The starting design was a 121-residue nanobody (VHH) set against holo-[acyl-carrier-protein] synthase from Bacillales.

Target sequence: MIVGIGIDLVEMQRIKEMIEKQPKFLDRILTENEMTVFHSLSKKRQVEFLAGRFAAKEACSKAFGTGIGKEISFQDIEILNDEKGKPILKVDFPYIAHISITHTEHYAAAQVVFEEIR

Starting nanobody: QVQLVESGGGMVQPGGSLRLSCAASGFTFAIAGFSWVRRAPGKGPEWVSTIGPIPNSTSYADSVKGRFTISRDNAKNTLYLQMNSLKPEDTALYYCARLRRRGNRLEYDHWGQGTQVTVSS

Predicted complex (target, then binder):
């Protein structure tokens, strides 16, 4: 049974500007493991990666029924790719999570679905 | 360091009420799921109730449905069990436990020490 769903859309230009002007933004959004991946990427791919992860974490928070804030932070949510390049969402919670991430030149989008474990 | 500490147990007559609390620390409470599990004298553990991190994500054992209410206060990092219309068979040591997903299964990775509930005339 589906217990939560969320979607989010983010402008790539906003993310590019934040990387350039606000390096603390990276530390707030990305986990240590995600930061390691981020730093292994080219500058172009860094923008795509961060935008996708930001959109995914916002979508995850919406699937909870709340936004990022006092009770849930970006650090509570981790998205890393498996060996086939599929993003896997990790949250320390009692559900199965499904995620898809996509981007265009101008936007990144993510969708998150939480499913009850039977 | 994950900690779960139960309180609110005691002695009560049949038909009475108690509210158990479970204070949690060392992890992000708001994303976690929890259960109350009880152990009566001479018996194995019995699942009582579960609450997830998403609204309306509660479930109950048939033996307590309609009498017990599980709830949470994320601002206080506290889980509750309101127990009404208590019966002698509700006598047990009550534990709170944190749920964790391992693959496609749920398991409890941390337990409190338990709080005793005794329902007796």
């Amino acid at each position: 049974m589906i217990v939560g769903i969320g979607i989010d859309l983010v402008e790539m230009q906003r993310i590019k500007e934040m990387i350039e002007k606000q390096p603390k933004f990276l530390d707030r959004i990305l986990t240590e493991n995600e930061m390691t991946v981020f730093h292994s990427l080219s500058k172009k791919r860094q923008v795509e990666f961060l935008a996708g992860r930001f959109a995914a974490k916002e979508a995850c928070s919406k699937a909870f029924g709340t936004g990022i804030g006092k009770e849930i932070s970006f650090q509570d949510i981790e998205i890393l790719n498996d060996e086939k390049g599929k993003p896997i969402l990790k949250v320390d919670f009692p559900y199965i999570a499904h995620i898809s991430i996509t981007h265009t030149e101008h936007y990144a989008a993510a969708q998150v679905v939480f499913e009850e474990i039977r | 360091q994950v900690q779960l500490v139960e309180s609110g147990g005691g002695m009560v007559q049949p038909g009475g009420s108690l509210r158990l609390s479970c204070a949690a620390s060392g992890f992000t409470f708001a994303i976690a799921g929890f259960s109350w599990v009880r152990r009566a004298p001479g018996k194995g553990p019995e699942w009582v109730s579960t609450i997830g991190p998403i609204p309306n994500s509660t479930s109950y054992a048939d033996s307590v449905k309609g009498r017990f209410t599980i709830s949470r206060d994320n601002a206080k990092n506290t889980l509750y069990l309101q127990m009404n219309s208590l019966k002698p068979e509700d006598t047990a040591l009550y534990y709170c436990a944190r749920l964790r997903r391992r693959g496609n299964r749920l398991e409890y990775d941390h337990w409190g020490q338990g709080t005793q509930v005794t329902v007796s005339s």

All structures and effects on binding described here were computed rather than measured, and they may be mistaken. Residues are numbered sequentially along each chain, not by an antibody scheme.

The nanobody sat on the target with all three of its binding loops. In CDR1, Thr28 hydrogen-bonded to target Asp76, Ala30 lay against target Glu71 and Ile72, and Ile31 nestled among target Phe64, Ile72, Val91 and Asp92. In CDR2, Pro53 met target Phe64, Pro94 and Tyr95, while Ile54 covered a hydrophobic patch formed by target Val3, Phe64, Tyr95 and Phe114.

In CDR3, Arg100 formed a salt bridge with target Asp92. Arg101 lay along target Ile96 and Ile117 and hydrogen-bonded to the backbone of target Tyr95, and Leu106 rested on target Pro94 and Ile117. From the framework, Asn74 reached target Glu71.

## Step 1: G33L/R98G

The double mutation G33L/R98G made the nanobody a far poorer predicted binder, and the starting design was retained. Binder Gly33 had only grazed target Pro94, as binder Arg98 had target Asp92. The variant could not be placed reliably on the target. Leucine may have crowded CDR1, or glycine may have loosened the base of CDR3, but the two effects could not be separated.

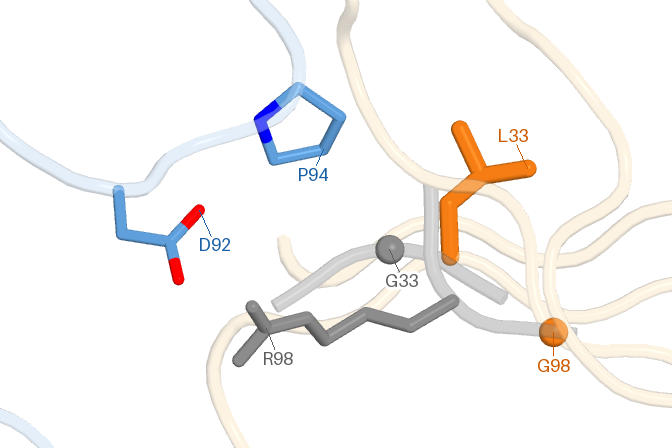
G33L/R98G near target Asp92 and Pro94, with old side chains in gray, new ones in orange and target residues in blue. Each close-up shows one of several predicted models, with close polar atoms joined by dashes; a bond that most other predictions lack is treated as absent in the text.

## Step 2: G52N

With G52N, predicted affinity increased, and the variant became the best design so far. In CDR2, Gly52 had brushed target Tyr95, and asparagine brushed target Pro94 as well. Nearby, binder Ile54 gained a backbone hydrogen bond to target Tyr95. Since the new side chain touched so little, it may have helped by settling the loop, asparagine being less flexible than glycine.

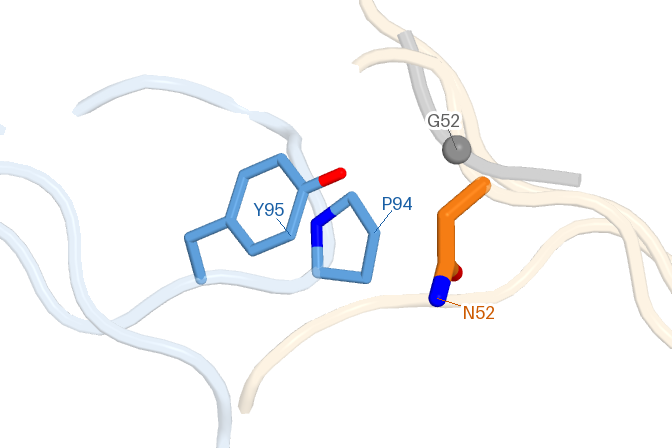
G52N beside target Pro94 and Tyr95.

## Step 3: N104D

N104D left the modelled interaction about as strong as before and was not kept. Asn104 in CDR3 had lightly touched target Ile96 and Ile117, and aspartate kept only the touch on Ile117. A residue so peripheral could probably leave its new charge in water at little cost.

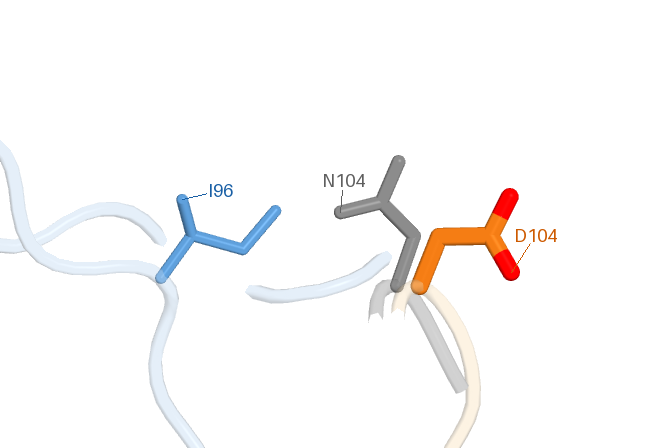
N104D near target Ile96.

## Step 4: P55E

The calculation favored P55E, which joined G52N in the best design so far. Binder Pro55 had rested against target Val3, whereas glutamate made no lasting contact with the target. Across the interface, binder Arg101 gained a backbone-to-backbone hydrogen bond with target Phe93. Removing the rigid ring may have let the nanobody seat itself differently, gaining more in CDR3 than it gave up in CDR2.

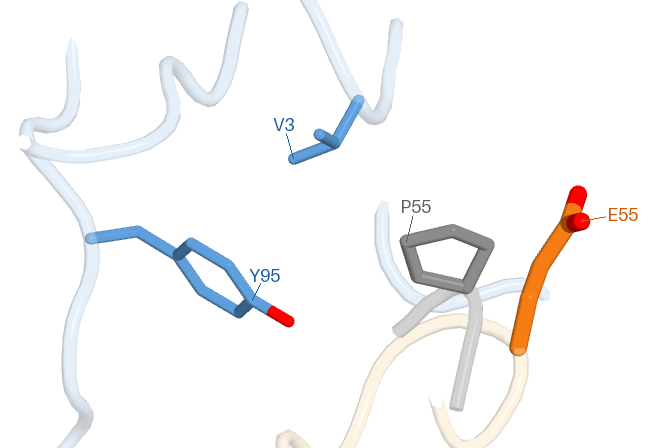
P55E with target Val3 and Tyr95.

## Step 5: R98Y

R98Y weakened the modelled interaction and was discarded. Binder Arg98 had no persistent target contact at this stage. Tyrosine just reached target Asp92, and binder Asn52 closed in on target Pro94, so the contacts did not explain the decline. Arginine may have supported the shape of CDR3 or supplied useful charge near an acidic part of the target.

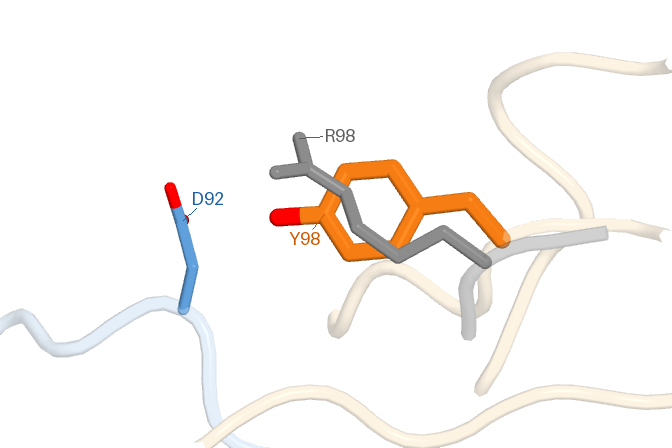
R98Y near target Asp92.

## Step 6: F34L/S57P

F34L/S57P gave a better predicted binder, and both mutations were carried forward alongside G52N and P55E. Binder position 34 made no steady contact as either residue, while Pro57 grazed target Tyr95, which Ser57 had not.

Elsewhere, the backbone hydrogen bond to target Tyr95 passed from binder Ile54 to Pro53, which lost its packing against target Phe64. Binder Thr28 gained packing against target Ile72, and binder Asn52 against target Pro94. Proline may have stiffened CDR2 in a useful shape, although this step could not divide the credit between the mutations.

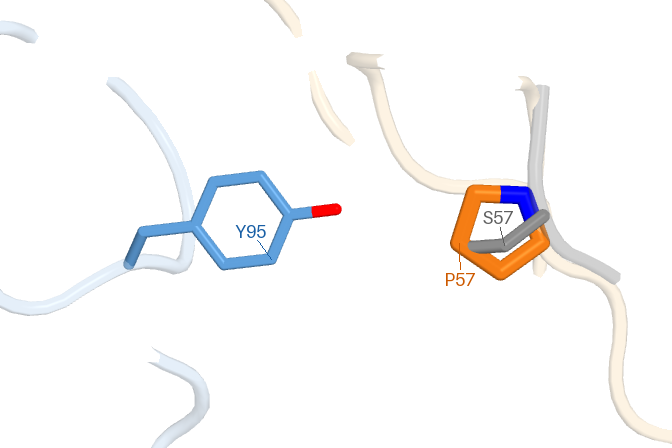
S57P next to target Tyr95.

## Step 7: G103D/N104M

Predicted affinity was essentially unchanged by G103D/N104M, and the pair was not adopted. At binder position 103, aspartate gave up glycine's faint contact with target Ile117. At position 104, methionine lay more fully against target Ile96 than asparagine had, as suits a nonpolar side chain. Binder Thr28 also lost contact with target Ile72. These changes either offset each other or mattered little.

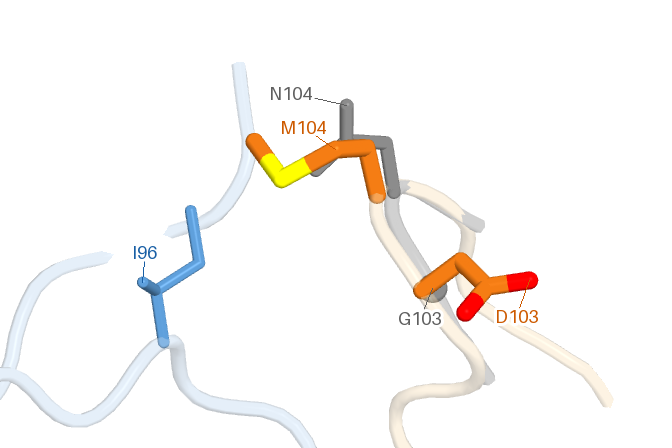
G103D/N104M near target Ile96.

## Step 8: I31R/N104D

I31R/N104D made the nanobody far less likely to bind, by the model, and was rejected. Binder Ile31 had fitted against target Phe64, Ile72, Asp76 and Val91. Arginine lost Val91 but added a salt bridge to Asp76 and hydrogen bonds to the backbone of target Glu71 and Asp92. Binder Asn52 gained packing against target Tyr95, and binder Asp104 again only brushed target Ile117.

Meanwhile, binder Thr28 lost its hold on target Ile72 and Asp76, including its hydrogen bond. Arginine may have displaced it while paying to bring a charge into a largely nonpolar site. New polar contacts do not necessarily repay the cost of shedding water.

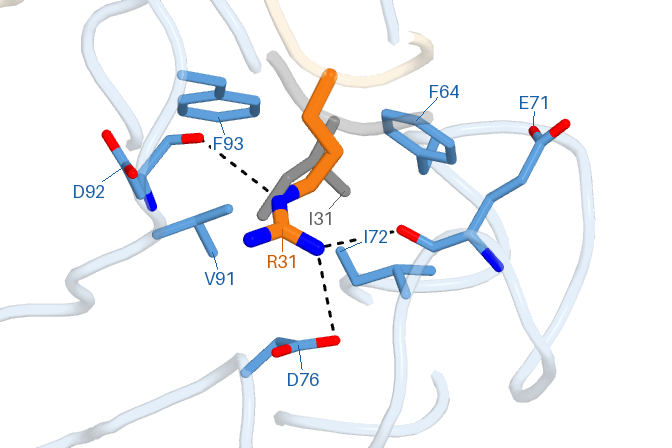
I31R among target Phe64, Glu71, Ile72, Asp76, Val91, Asp92 and Phe93.

## Step 9: I31Y

I31Y sharply decreased predicted affinity and was dropped. Isoleucine had sat among target Phe64, Ile72, Asp76 and Val91, but with tyrosine no dependable arrangement of the complex emerged. Together with the arginine variant, this suggested a site suited to a compact aliphatic group, with little tolerance for longer side chains bearing polar ends.

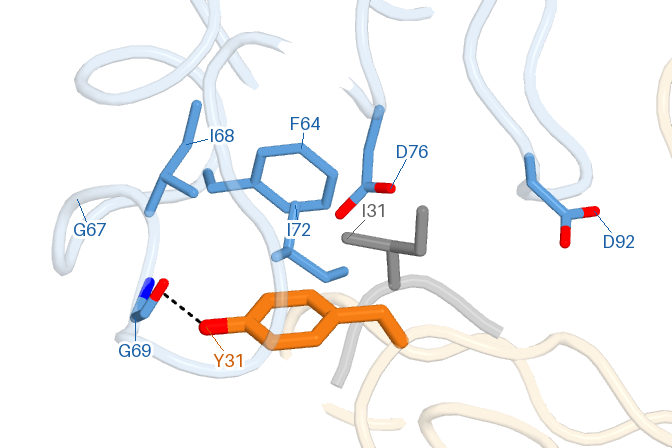
I31Y with surrounding target residues, including Phe64, Ile72, Asp76 and Asp92.

## Step 10: N104D

Tried alone on the best design so far, N104D was neither favored nor disfavored by the calculation, and asparagine stayed. As before, the light contact with target Ile96 disappeared and the one with Ile117 remained. This also clarified step 8, which began from the same design: the large predicted loss there could now be traced to I31R.

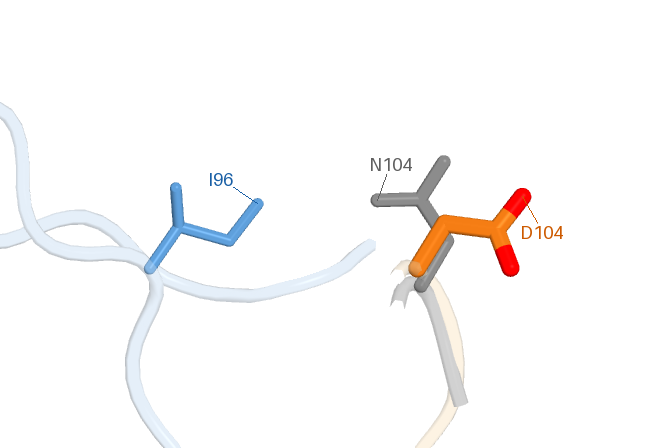
N104D beside target Ile96.

## Step 11: P57Q

The modelled interaction got weaker with P57Q, so proline was retained. Glutamine exchanged a faint contact with target Tyr95 for equally faint ones with target Met1, Val3 and Glu116. The backbone hydrogen bond to Tyr95 moved from binder Pro53 back to Ile54. Binder Thr28 lost target Ile72, and binder Arg101 lost its packing against target Pro94. This partial reversal of step 6 supported the idea that Pro57 shaped the loop.

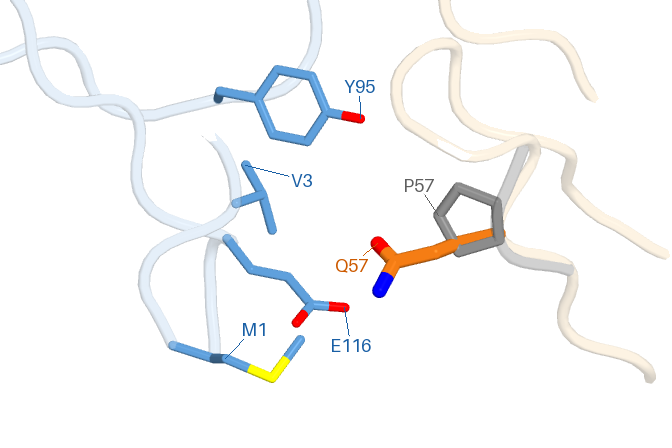
P57Q with target Met1, Val3, Tyr95 and Glu116.

## Step 12: G33A

G33A produced a poorer predicted binder and was set aside. The added methyl group pressed against target Pro94, which glycine had only skimmed, and binder Asn74 and Arg100 gained packing against target Glu71 and Asp92, respectively. However, binder Thr28, Ile31 and Asn52 lost their respective contacts with target Ile72, Val91 and Pro94. Even a methyl group here seemed enough to shift its neighbours out of place.

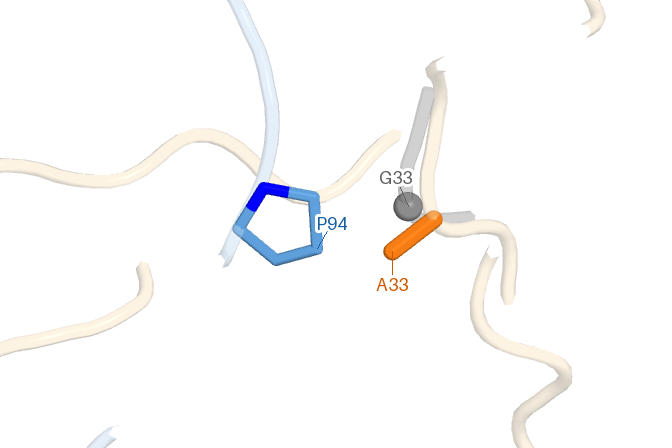
G33A against target Pro94.

## Step 13: T28N/G33L

T28N/G33L was strongly disfavored by the calculation, and neither mutation was kept. Binder Thr28 had touched target Ile72 and hydrogen-bonded to Asp76, while binder Gly33 lay close to target Pro94. The variant's placement was too uncertain to show new contacts. Crowding at position 33 would fit steps 1 and 12, but replacing threonine may also have contributed.

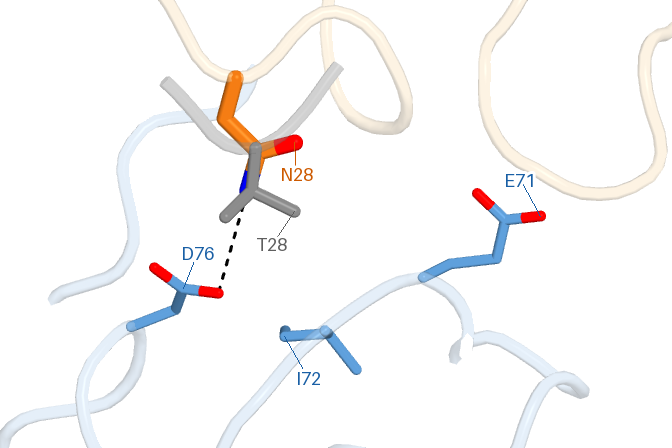
T28N near target Glu71, Ile72 and Asp76.

## Step 14: E55K/L99E

Predicted affinity decreased with E55K/L99E, leaving the best design so far unchanged. Binder position 55 had no steady target contact with either charge. Leu99 in CDR3 had lain against target Pro94, which glutamate scarcely reached, and binder Thr28 lost target Ile72. A carboxylate is a poor substitute for leucine against a nonpolar proline ring, so that was a plausible cause, though the charge reversal at position 55 could not be excluded.

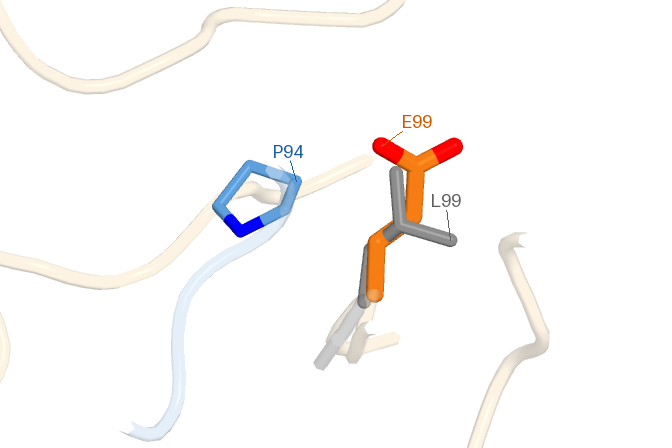
L99E beside target Pro94.

## Step 15: I54Y

With I54Y the nanobody was much less likely to bind, by the model, and isoleucine stayed. It had occupied the patch formed by target Val3, Phe64, Tyr95 and Phe114, whereas the tyrosine variant had no convincing position on the target. Although the patch is rich in aromatic rings, it probably lacked room for another, especially one carrying a hydroxyl.

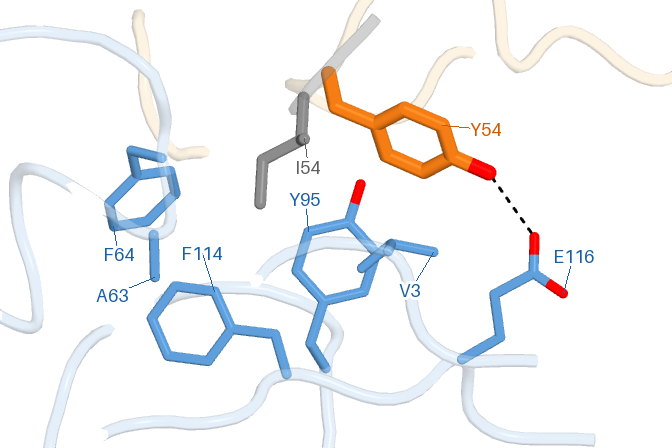
I54Y among target Val3, Ala63, Phe64, Tyr95, Phe114 and Glu116.

## Step 16: P53L

P53L greatly weakened the modelled interaction and was not carried forward. Binder Pro53 had fitted against target Pro94 and Tyr95 and made a backbone hydrogen bond to the latter. No trustworthy complex was obtained with leucine. Because both residues are nonpolar, the difference more likely lay in proline's compact ring or its restraint of the backbone.

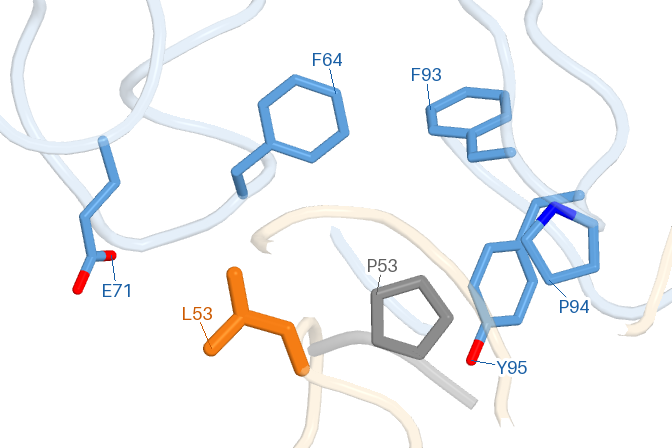
P53L with target Phe64, Glu71, Phe93, Pro94 and Tyr95.

## Step 17: P53Y

P53Y gave a far poorer predicted binder and was discarded. The model could not settle on where this variant sat, so what became of the contacts with target Pro94 and Tyr95 was unknown. Tyrosine, like leucine, adds bulk and frees the backbone, and either change could have disturbed the close approach of CDR2.

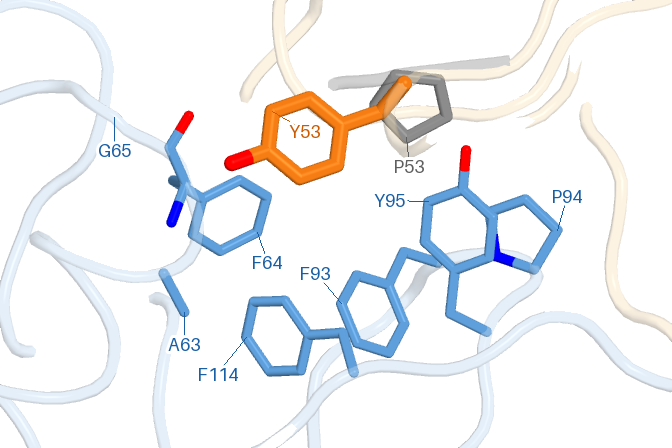
P53Y laid onto the earlier design's pose, among target residues including Phe64, Phe93, Pro94, Tyr95 and Phe114.

## Step 18: P57L

P57L brought a large decrease in predicted affinity, and proline again remained. Binder Pro57 had made only glancing contact with target Tyr95, yet the leucine variant could not be positioned with confidence. With both a polar and a nonpolar replacement disfavored, control of loop shape was a likelier role for this proline than hydrophobic contact.

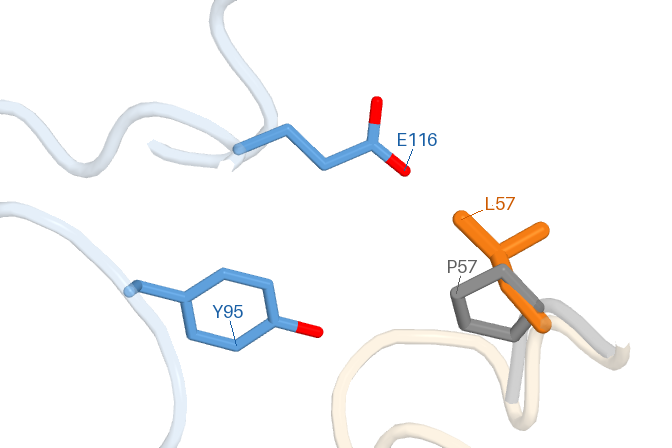
P57L near target Tyr95 and Glu116.

## Step 19: R101Y

The calculation heavily disfavored R101Y, and arginine was kept. Tyrosine preserved the backbone-to-backbone hydrogen bond with target Phe93 and the packing against target Pro94, Ile96 and Ile117. It also leaned on target Tyr95, but lost arginine's hydrogen bond to that residue's backbone. Binder Pro53 regained target Phe64, while binder Thr28 and Ile31 lost target Ile72 and Val91, respectively. Arginine probably suited this site because it combines a flexible stalk for packing with a tip that donates hydrogen bonds.

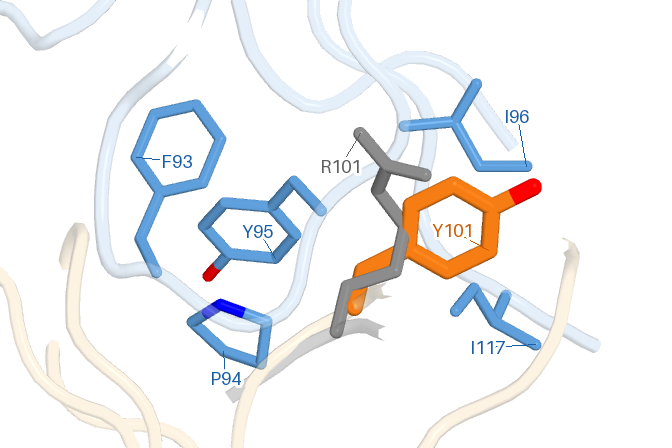
R101Y with target Phe93, Pro94, Tyr95, Ile96 and Ile117.

## The final design and what the target wants

The best design overall came from step 6 and carried F34L/G52N/P55E/S57P. It was a far better predicted binder than the starting nanobody, and its interface was modelled with moderate confidence.

Final nanobody: QVQLVESGGGMVQPGGSLRLSCAASGFTFAIAGLSWVRRAPGKGPEWVSTINPIENPTSYADSVKGRFTISRDNAKNTLYLQMNSLKPEDTALYYCARLRRRGNRLEYDHWGQGTQVTVSS

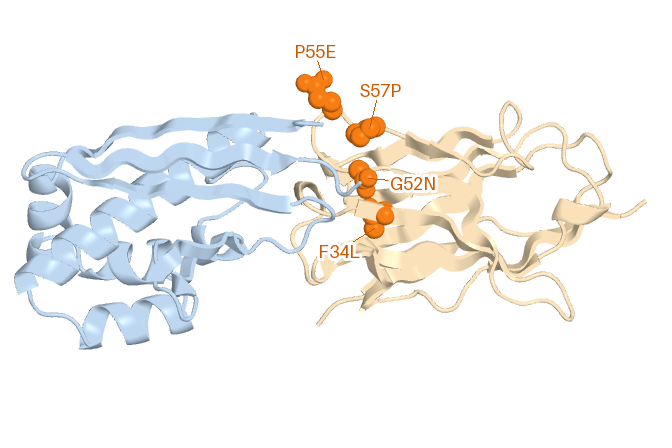
The whole final complex, with the target in pale blue, the binder in pale orange and the side chains that differ from the start as orange spheres.

The predictions favored compact hydrophobic side chains at the heart of the interface: binder Ile31 against target Phe64, Ile72 and Val91, binder Pro53 against target Pro94 and Tyr95, and binder Ile54 on the patch around target Phe64 and Phe114. They also favored arginine at binder position 101, where it both packed and bonded to the target backbone. Binder Thr28 and Arg100 supplied polar partners for target Asp76 and Asp92, and binder Leu99 and Leu106 covered target Pro94, although none of these was mutated alone.

The predicted gains came from around that core, with Asn52, Glu55 and Pro57 in CDR2 (the last introduced with Leu34), probably through loop shape and seating. Binder position 104 tolerated change without benefit. The predictions argued against enlarging binder Gly33, putting tyrosine at position 98 or 101, replacing Pro53 or Pro57, and introducing arginine at position 31 or an aromatic ring at 31 or 54. For this target, they favored a close fit of modest nonpolar side chains, supported by hydrogen bonds to the target backbone, over added bulk.